# Side-chain swaps in a minibinder for a DUF4442 protein

The target is a DUF4442 domain-containing protein from a Deltaproteobacteria bacterium.

Target sequence: MSLAVIDQALRGVPYVASLGIRVEEARAGHVVLRIPYGKTVTNHAGAISTGAIFSVGEMAAAVVLATHPVLGKLVSLQKSARVKYFVPATKDVTAHASVTSEMVRGVEGGIGTGTAQVEVPVKVLDGHGTDVAELLCTFTFRAR

Starting binder: SKFDWTEVIFELLNFLAEAAEAENEEEAEKPVKEKAKIIAKEINNDEEFKRVKKLIEKMAKAAEKEGDEASKEIAKNLKKLLDRLEKLRKEQ

Backbone model:
């Protein structure tokens, strides 16, 4: 909704700032974060480090949940994450995370039993739309 | 308890989403009161409070610079959150 406000808040997290992560898109249930290509995030071969790619993907999942009007009201905890790396990234990358109505219904259905969780898929793309990496981040939820 | 700065930031992100769902001032009061209480529990001293206050003020200024009606409402709600947080600090 307000890109500038969300970006301002996220830059308050030191490791987000250290990776140069910026908010490119943000609305209810949809987030795109960018890592600019540069020395602070690249390995000796000139590719963005797999750790930086994991970090921006994981952050996109966390942010899309926090900025979701229903799911963000709940207490969430990241339980696990899986990642696949497809190709080296030698330019800016973007991490894309979305929340579907099915994910929301699944979490709501599990709250009463203490079993609410969701897997948040994140695609990491380069500027040409090439798949660089894919994450599945698992979060558990409980009511406040 | 330990001060979790990242958790405060994420609570502020959720506040933006909840406040945006409000259709009037009465509906916006609920997330203001709830989030102020949650954030206040994370704050243990004046230095932590000043850090949170500074961030909320920067967020409100970022919203004001956008200038559209939705952004003005965000800035208004952030200022109300800060006011509520200050009142809770005085009660401690």
């Amino acid at each position: 909704m307000s890109l500038a406000v969300i970006d301002q808040a996220l830059r308050g997290v030191p490791y987000v700032a250290s990776l140069g992560i910026r908010v490119e898109e943000a609305r209810a249930g949809h987030v795109v974060l960018r890592i600019p290509y540069g020395k602070t995030v690249t390995n000796h071969a000139g590719a963005i480090s797999t750790g930086a790619i994991f970090s921006v993907g994981e952050m996109a999942a966390a942010v899309v949940l926090a900025t979701h009007p229903v799911l963000g009201k709940l207490v969430s905890l990241q339980k696990s994450a899986r990642v696949k790396y497809f190709v080296p990234a030698t330019k800016d990358v973007t991490a894309h995370a979305s929340v579907t109505s099915e994910m929301v219904r699944g979490v709501e259905g599990g709250i009463g039993t203490g079993t609410a969780q969701v897997e948040v898929p994140v695609k990491v793309l380069d500027g040409h739309g090439t798949d660089v990496a894919e994450l599945l981040c698992t979060f558990t939820f409980r009511a406040r | 308890s330990k001060f979790d700065w990242t958790e405060v930031i994420f609570e502020l992100l959720n506040f933006l989403a909840e406040a945006a769902e409000a259709e009037n001032e009465e509906e916006a009061e609920k997330p203001v009161k709830e989030k102020a209480k949650i954030i206040a529990k994370e704050i243990n001293n004046d230095e932590e409070f000043k850090r949170v206050k500074k961030l909320i003020e920067k967020m409100a200024k970022a919203a004001e610079k956008e200038g559209d009606e939705a952004s003005k409402e965000i800035a208004k709600n952030l200022k109300k959150l800060l006011d509520r947080l200050e009142k809770l600090r005085k009660e401690q």

No affinities were measured, so every structure and binding outcome here is a prediction.

## p.Phe10Val/p.Asn14His/p.Glu21Met/p.Ile74Trp

How does this mutant compare with the starting binder, our first reference? Binder Phe10 lies against target Met59, Ala62, Val63 and Ala66, while Asn14 hydrogen-bonds to the target's Ala66 backbone. Glu21 touches target Pro69, and Ile74 meets target Met1, Ser2 and Val5.

The mutant ranks far worse and is dropped. It has no reliable modelled placement, so contacts cannot identify the cause.

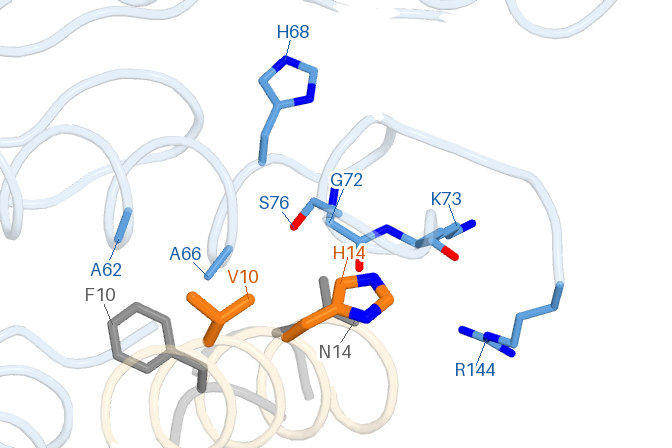
Binder p.Asn14His/p.Phe10Val near target Ala62, Ala66 and Gly72, with old side chains gray, new ones orange and target residues blue. In every panel, a dashed line is a polar contact in that particular model; the discussion ignores those that don't recur across predictions.

## p.Trp5Met/p.Ile9Val/p.Lys41Ala/p.Lys58Asn

What do four smaller side chains do? On binder helix 1, Trp5 hydrogen-bonds to the target's Gly12 backbone, and Ile9 covers target Ala9, Gly12 and Val13. Lys58 touches target Gln8; Lys41 has no lasting partner.

Predicted affinity increases, and this mutant becomes the reference. Val9 keeps all three partners, while Met5 and Asn58 only graze theirs. Binder Leu13 and Leu55 gain target Ala9, and Leu55 also reaches target Gly12. Less bulk may let the helices settle closer, though no single swap can be credited.

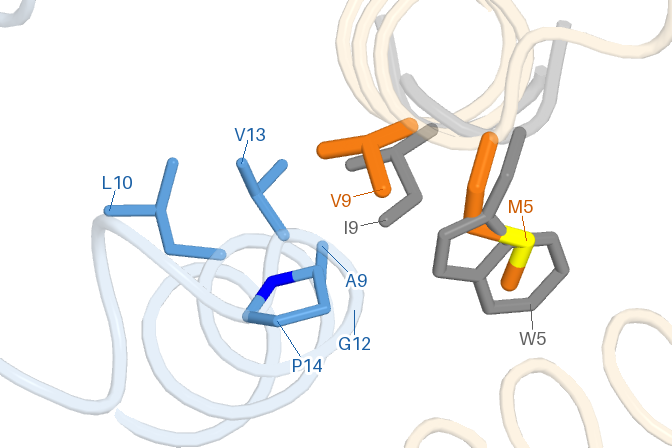
Binder p.Ile9Val/p.Trp5Met beside target Ala9, Gly12 and Val13.

## p.Leu13Tyr/p.Asn58Phe/p.Ala62Ser

Is there room for two aromatic rings and a serine? Binder Leu13 sits against target Ile6, Ala9 and Val63. On helix 3, Asn58 brushes target Gln8, and Ala62 contacts target Ala4 and Val5.

This is a much poorer predicted binder, and the reference stays. No dependable complex emerges. Tyrosine may be too large and polar for leucine's nonpolar site, but that is only an inference.

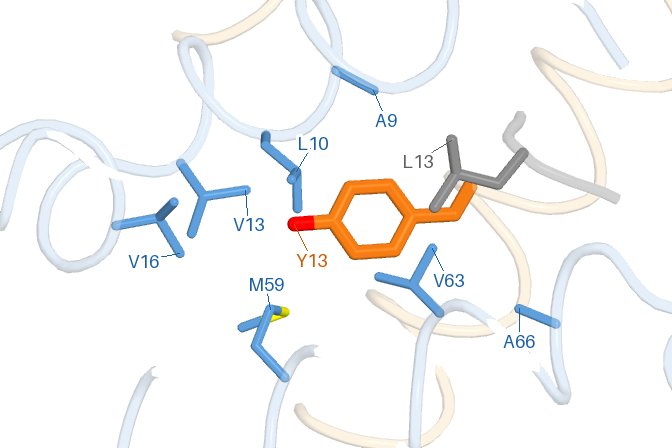
Binder p.Leu13Tyr among target Ala9, Val63 and Ala66.

## p.Val9Trp/p.Asn14Gln/p.Lys35Trp

What happens with two tryptophans and a longer amide? Binder Val9 covers target Ala9, Gly12 and Val13. Asn14 bonds to the backbone of target Ala66 and Gly72, and Lys35 sits near the like-charged target Arg144.

The swaps are predicted to destabilize the complex greatly and are discarded. Trp35 rests on target Arg144, and Gln14 bonds to the target's Leu74 backbone instead. Trp9 reaches target Leu10, Met59 and Val63, while binder Phe10 loses the last two, suggesting that the rings compete for space.

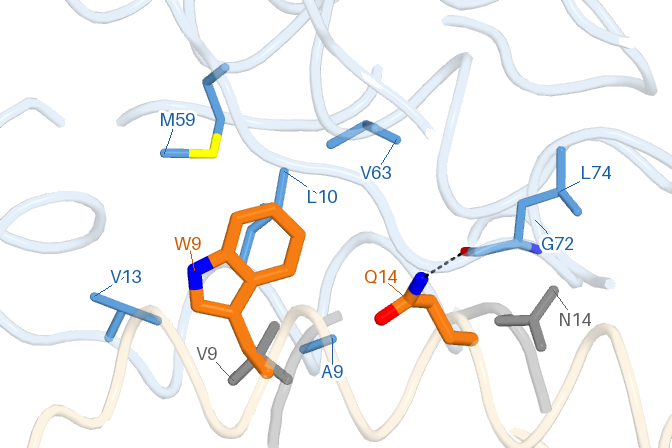
Binder p.Val9Trp/p.Asn14Gln with target Leu10, Met59, Val63 and Leu74.

## p.Thr6Ile/p.Val9Ser/p.Leu55Arg

Can polar groups serve near target Ala9 and Gly12? Binder Val9 and Leu55 both touch those residues, while Thr6 touches target Val13.

Predicted affinity decreases, leaving the reference in place. Ile6 adds target Met59, and Ser9 and Arg55 bond to the backbone of target Ala9 and Gly12, respectively. Those bonds may not repay the loss of valine's packing and the cost of drawing polar groups out of water.

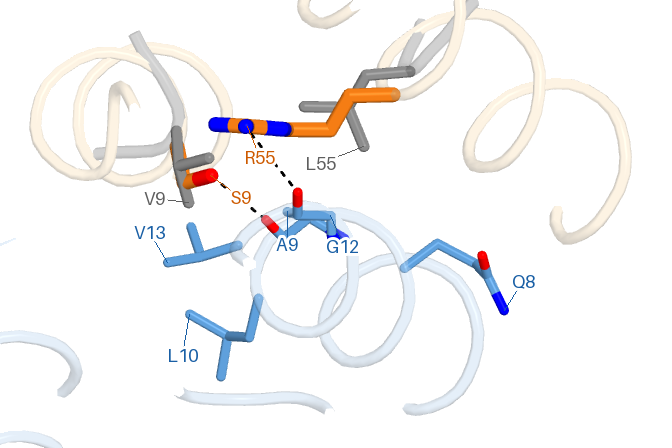
Binder p.Leu55Arg/p.Val9Ser around target Ala9, Gly12 and Val13.

## p.Phe10Met/p.Glu21Asp/p.Met59Tyr

What if one site loses a ring and another gains one? Binder Phe10 covers the target patch around Val63, Met59 spans target Val5, Gln8 and Ala9, and Glu21 touches target Pro69.

The mutant ranks far worse and is set aside. Its docking is too uncertain to interpret, although a rigid tyrosine might fit poorly where flexible methionine lay along the target helix.

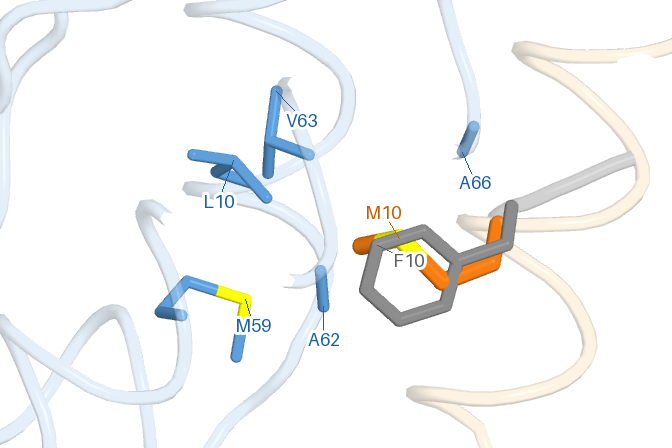
Binder p.Phe10Met facing target Met59, Ala62, Val63 and Ala66.

## p.Met5Asn/p.Glu11Asp/p.Asn14Tyr/p.Met59Gln

How does the binder respond to two new amides, a shorter acid and a tyrosine? Its Met5 skims target Gly12, and Glu11 forms a salt bridge with target Arg144. Asn14 holds the target backbone, and Met59 spans target Val5, Gln8 and Ala9.

This combination is predicted to weaken binding sharply, so it is dropped. Asp11 keeps the bridge, but the binder shifts. Tyr14 lies on target Thr67, His68, Pro69 and Lys73 without the backbone bonds, and Asn5 and Gln59 make only glancing contact. Losing both those bonds and methionine's packing plausibly unseats the binder.

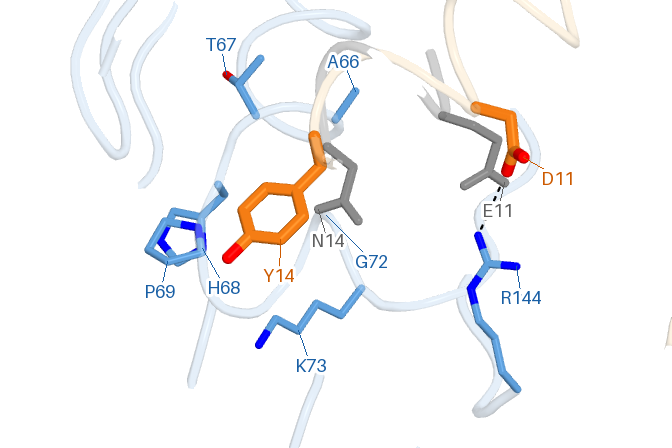
Binder p.Asn14Tyr/p.Glu11Asp with target Thr67, Pro69, Lys73 and Arg144.

## p.Ala17Leu/p.Glu18Arg/p.Glu66Lys

What follows from enlarging an alanine and reversing two charges? Binder Ala17 touches target Thr67, Glu18 rests against target Lys73, and Glu66 hydrogen-bonds to target Ser2.

Predicted affinity decreases steeply, and the reference stands. The binder moves, with Leu17 reaching target Ser2, Val5, Ile6, Ala66 and Thr67. Arg18 finds no stable partner, and Lys66 approaches the like-charged target Arg11. Leucine may act as a wedge, and charge repulsion could contribute.

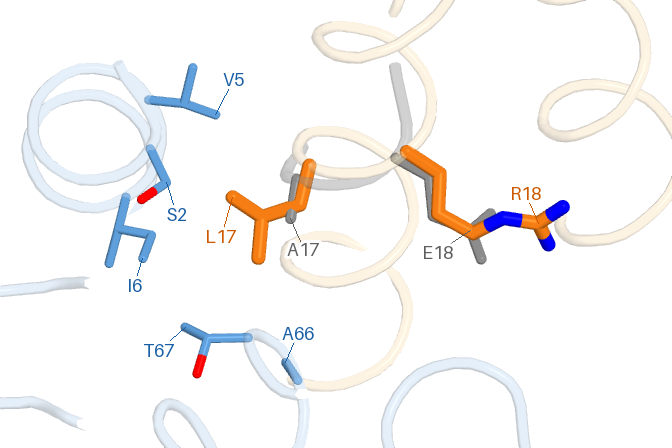
Binder p.Ala17Leu/p.Glu18Arg near target Val5, Ile6 and Thr67, with the old binder laid onto the new pose.

## p.Glu11Leu/p.Leu13Glu/p.Glu66Gln

Can an acid and a leucine trade places while another acid turns neutral? Binder Glu11 pairs with target Arg144, Leu13 contacts target Ile6, Ala9 and Val63, and Glu66 bonds to target Ser2.

The result is a poorer predicted binder and is not kept. Leu11 cannot form the salt bridge, and Gln66 touches target Ala4 instead. Glu13 stays against target Ile6 and Val63, where a charge among nonpolar side chains is probably costly.

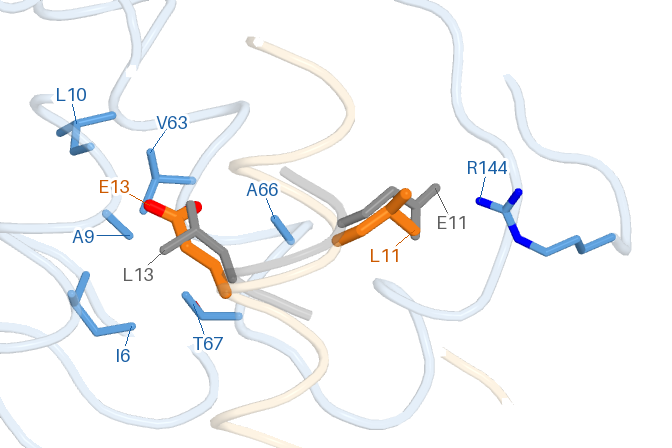
Binder p.Leu13Glu/p.Glu11Leu with target Ile6, Val63 and Arg144.

## p.Phe10Leu/p.Asn14His/p.Leu55Gln

How do leucine, histidine and glutamine fare here? Binder Phe10 covers target Met59, Ala62, Val63 and Ala66. Asn14 bonds to the backbone of target Ala66 and Gly72, and Leu55 lies over target Ala9 and Gly12.

The mutant ranks worse, so the reference holds. Leu10 keeps all its partners but target Met59. His14 bonds to the backbone of target Gly72 and Lys73, and Gln55 to that of target Gln8 and Ala9. These new bonds may not offset the lost Ala66 bond and nonpolar cover.

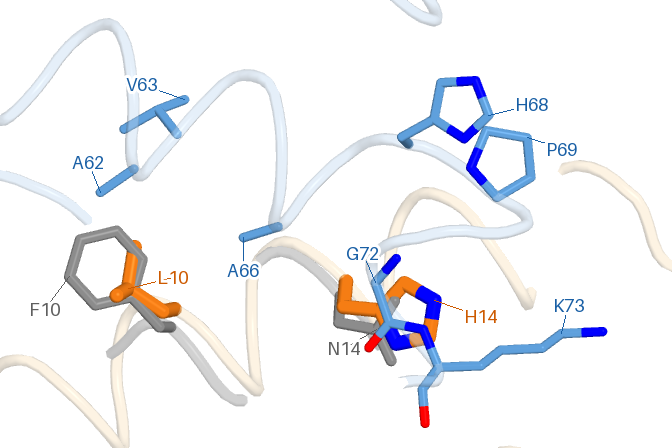
Binder p.Asn14His/p.Phe10Leu beside target Val63, Ala66, Gly72 and Lys73.

## p.Val9His/p.Leu13Tyr/p.Ala17Gly

What if three successive turns of binder helix 1 change together? Val9 covers target Ala9, Gly12 and Val13, Leu13 meets target Ile6, Ala9 and Val63, and Ala17 touches target Thr67.

The swaps are predicted to destabilize the complex severely and are abandoned. As before with Tyr13, no trustworthy placement appears. Polar rings may disrupt the nonpolar face, and glycine tends to loosen helices.

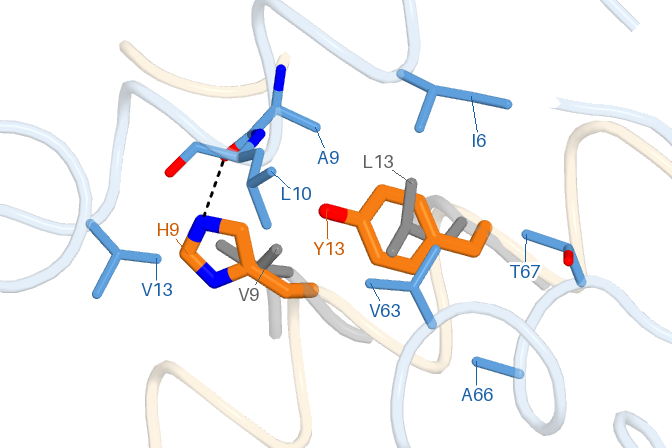
Binder p.Leu13Tyr/p.Val9His opposite target Ile6, Ala9, Val13 and Val63.

## p.Glu11Leu/p.Lys35Arg/p.Leu55Thr/p.Glu66Ala

What comes of reworking three charged positions and shortening a leucine? Binder Glu11 and Lys35 lie near target Arg144, Glu66 bonds to target Ser2, and Leu55 covers target Ala9 and Gly12.

Predicted affinity is about unchanged, and the reference remains. Thr55 keeps both partners, while Leu11, Arg35 and Ala66 make no lasting contact. Binder Met5 gains target Gly12, Val13 and Pro14. The salt bridge and the Ser2 bond seem dispensable here, which casts more suspicion on the earlier Glu13.

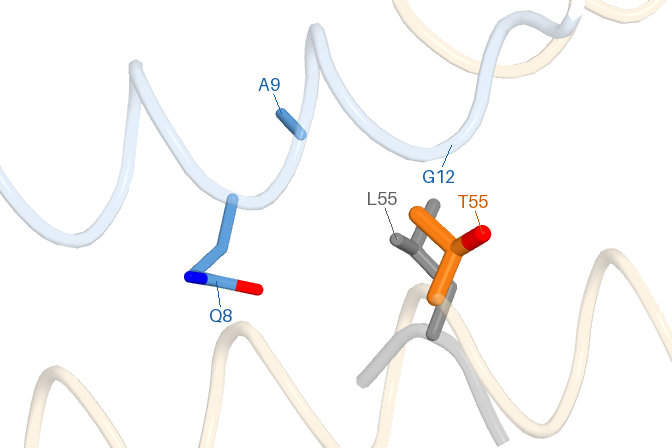
Binder p.Leu55Thr next to target Gln8, Ala9 and Gly12.

## p.Phe10Val/p.Leu16Phe/p.Leu55Val/p.Asn58Ser

What if three side chains shrink while one grows? Binder Phe10 covers the target's Val63 patch, Leu16 touches target Val5, Leu55 covers target Ala9 and Gly12, and Asn58 brushes target Gln8.

The mutant ranks about level with the reference and does not replace it. Val10 and Val55 hardly reach the target, whereas Ser58 contacts target Gln8 and Phe16 spreads over target Met1, Ser2, Val5 and Ile6. Gains may balance losses, and Val10 alone seems unlikely to explain the first mutant's result.

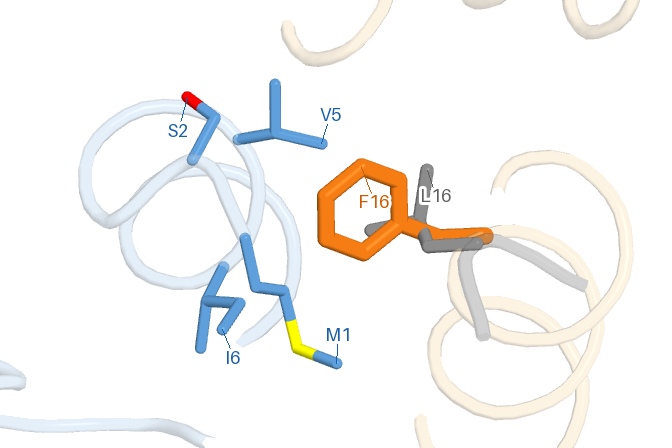
Binder p.Leu16Phe against target Met1, Ser2, Val5 and Ile6.

## p.Ser1Asn/p.Val9Pro/p.Glu29Lys/p.Glu73Leu

How much does one interface swap matter alongside three elsewhere? Binder Val9 touches target Ala9, Gly12 and Val13, while Ser1, Glu29 and Glu73 have no regular target partners.

The set is predicted to weaken binding and is not carried forward. Pro9 loses target Ala9, and the other three still make no steady contact. Proline is the likeliest cause, since it lacks the backbone NH that helical hydrogen bonding uses.

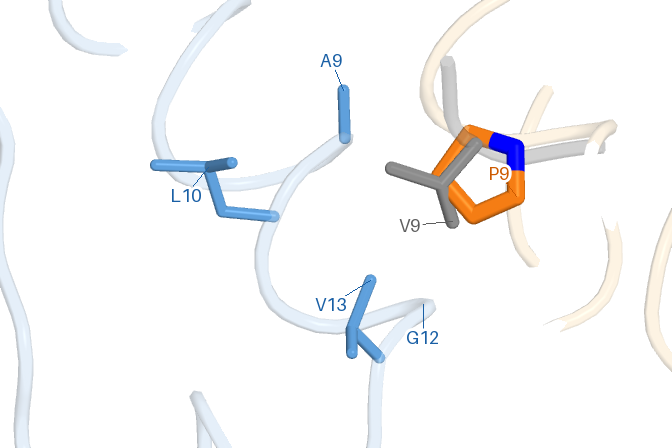
Binder p.Val9Pro near target Ala9, Gly12 and Val13.

## p.Val9Leu/p.Leu16Phe/p.Ala63Ser/p.Ser71Met

What do three larger hydrophobic side chains and a serine bring? Binder Val9 covers target Ala9, Gly12 and Val13, and Leu16 touches target Val5. Ala63 and Ser71 graze target Val5 and Ser2, respectively.

This mutant ranks far worse and is dropped. Phe16 spreads out as before, Met71 meets target Ser2, and Ser63 changes little. Leu9 trades target Gly12 for Leu10, while binder Phe10 loses target Val63. Leucine's shape may crowd this site, though the contacts do not explain so large a fall.

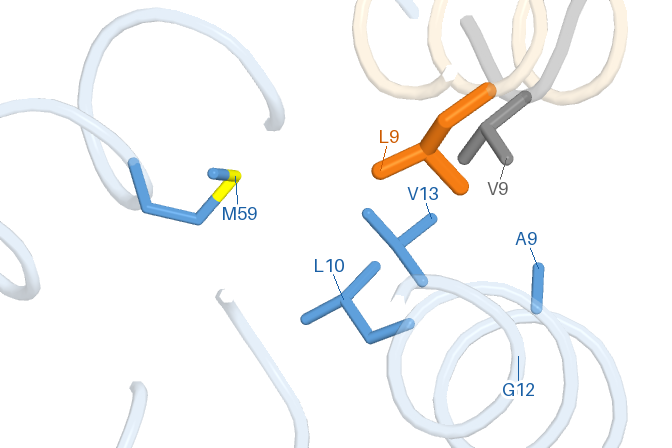
Binder p.Val9Leu among target Ala9, Leu10, Gly12 and Val13.

## p.Phe10Leu/p.Ala19Leu/p.Leu55Thr

How do two familiar swaps behave alongside a new one? Binder Phe10 covers target Met59, Ala62, Val63 and Ala66, and Leu55 covers target Ala9 and Gly12. Ala19 has no steady target contact.

Together they are predicted to strengthen binding, giving a new reference. Leu10 gives up only target Met59, Thr55 keeps both partners, and Leu19 stays off the interface. Binder Val9 gains target Leu10, and Met5 settles on target Gly12. Trimming may improve the fit, but Leu10 and Thr55 each appeared earlier without an overall gain, so the credit belongs to the combination.

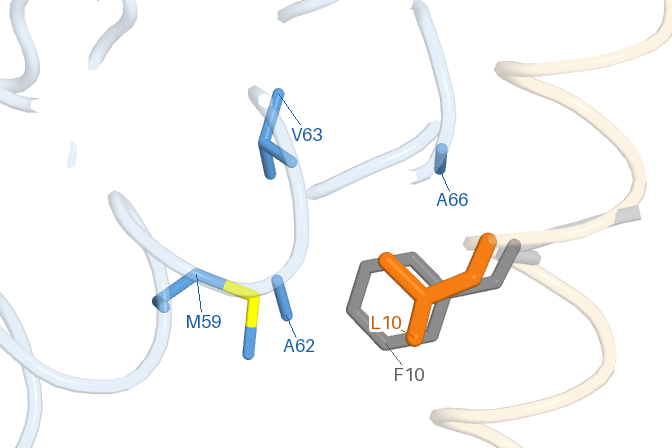
Binder p.Phe10Leu with target Met59, Ala62, Val63 and Ala66.

## The resulting design

The best design overall carries p.Trp5Met/p.Ile9Val/p.Phe10Leu/p.Ala19Leu/p.Lys41Ala/p.Leu55Thr/p.Lys58Asn. It is a better predicted binder than the start, with a confidently modelled interface.

Final binder: SKFDMTEVVLELLNFLAELAEAENEEEAEKPVKEKAKIIAAEINNDEEFKRVKKTIENMAKAAEKEGDEASKEIAKNLKKLLDRLEKLRKEQ

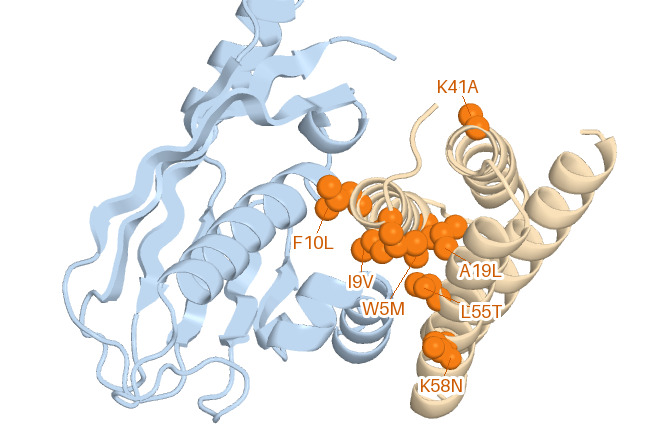
The whole final complex, with the target pale blue, the binder pale orange and side chains that differ from the start as orange spheres.

## What this target wants

The predictions favor modestly sized, mostly nonpolar side chains against the target's helices. On binder helix 1, that means Val9 over target Ala9 to Val13, Leu10 on target Ala62, Val63 and Ala66, Leu13 against target Ile6, Ala9 and Val63, and Ala17 at target Thr67. Asn14 supplies hydrogen bonds to the backbone of target Ala66 and Gly72, and every mutant replacing it ranks worse.

On binder helix 3, the predictions favor flexible Met59 and small Ala62 against target Val5, with a compact, uncharged residue such as Thr55 over target Ala9 and Gly12. Binder Glu11 and Glu66 keep their polar contacts but appear negotiable.

The models argue against rings, serine, proline or leucine at binder position 9, tyrosine or charge at 13, and long polar side chains at 55. Since swaps always come in groups, these preferences are inferences, but new contacts or hydrogen bonds repeatedly fail to raise predicted affinity when the surrounding packing is disturbed.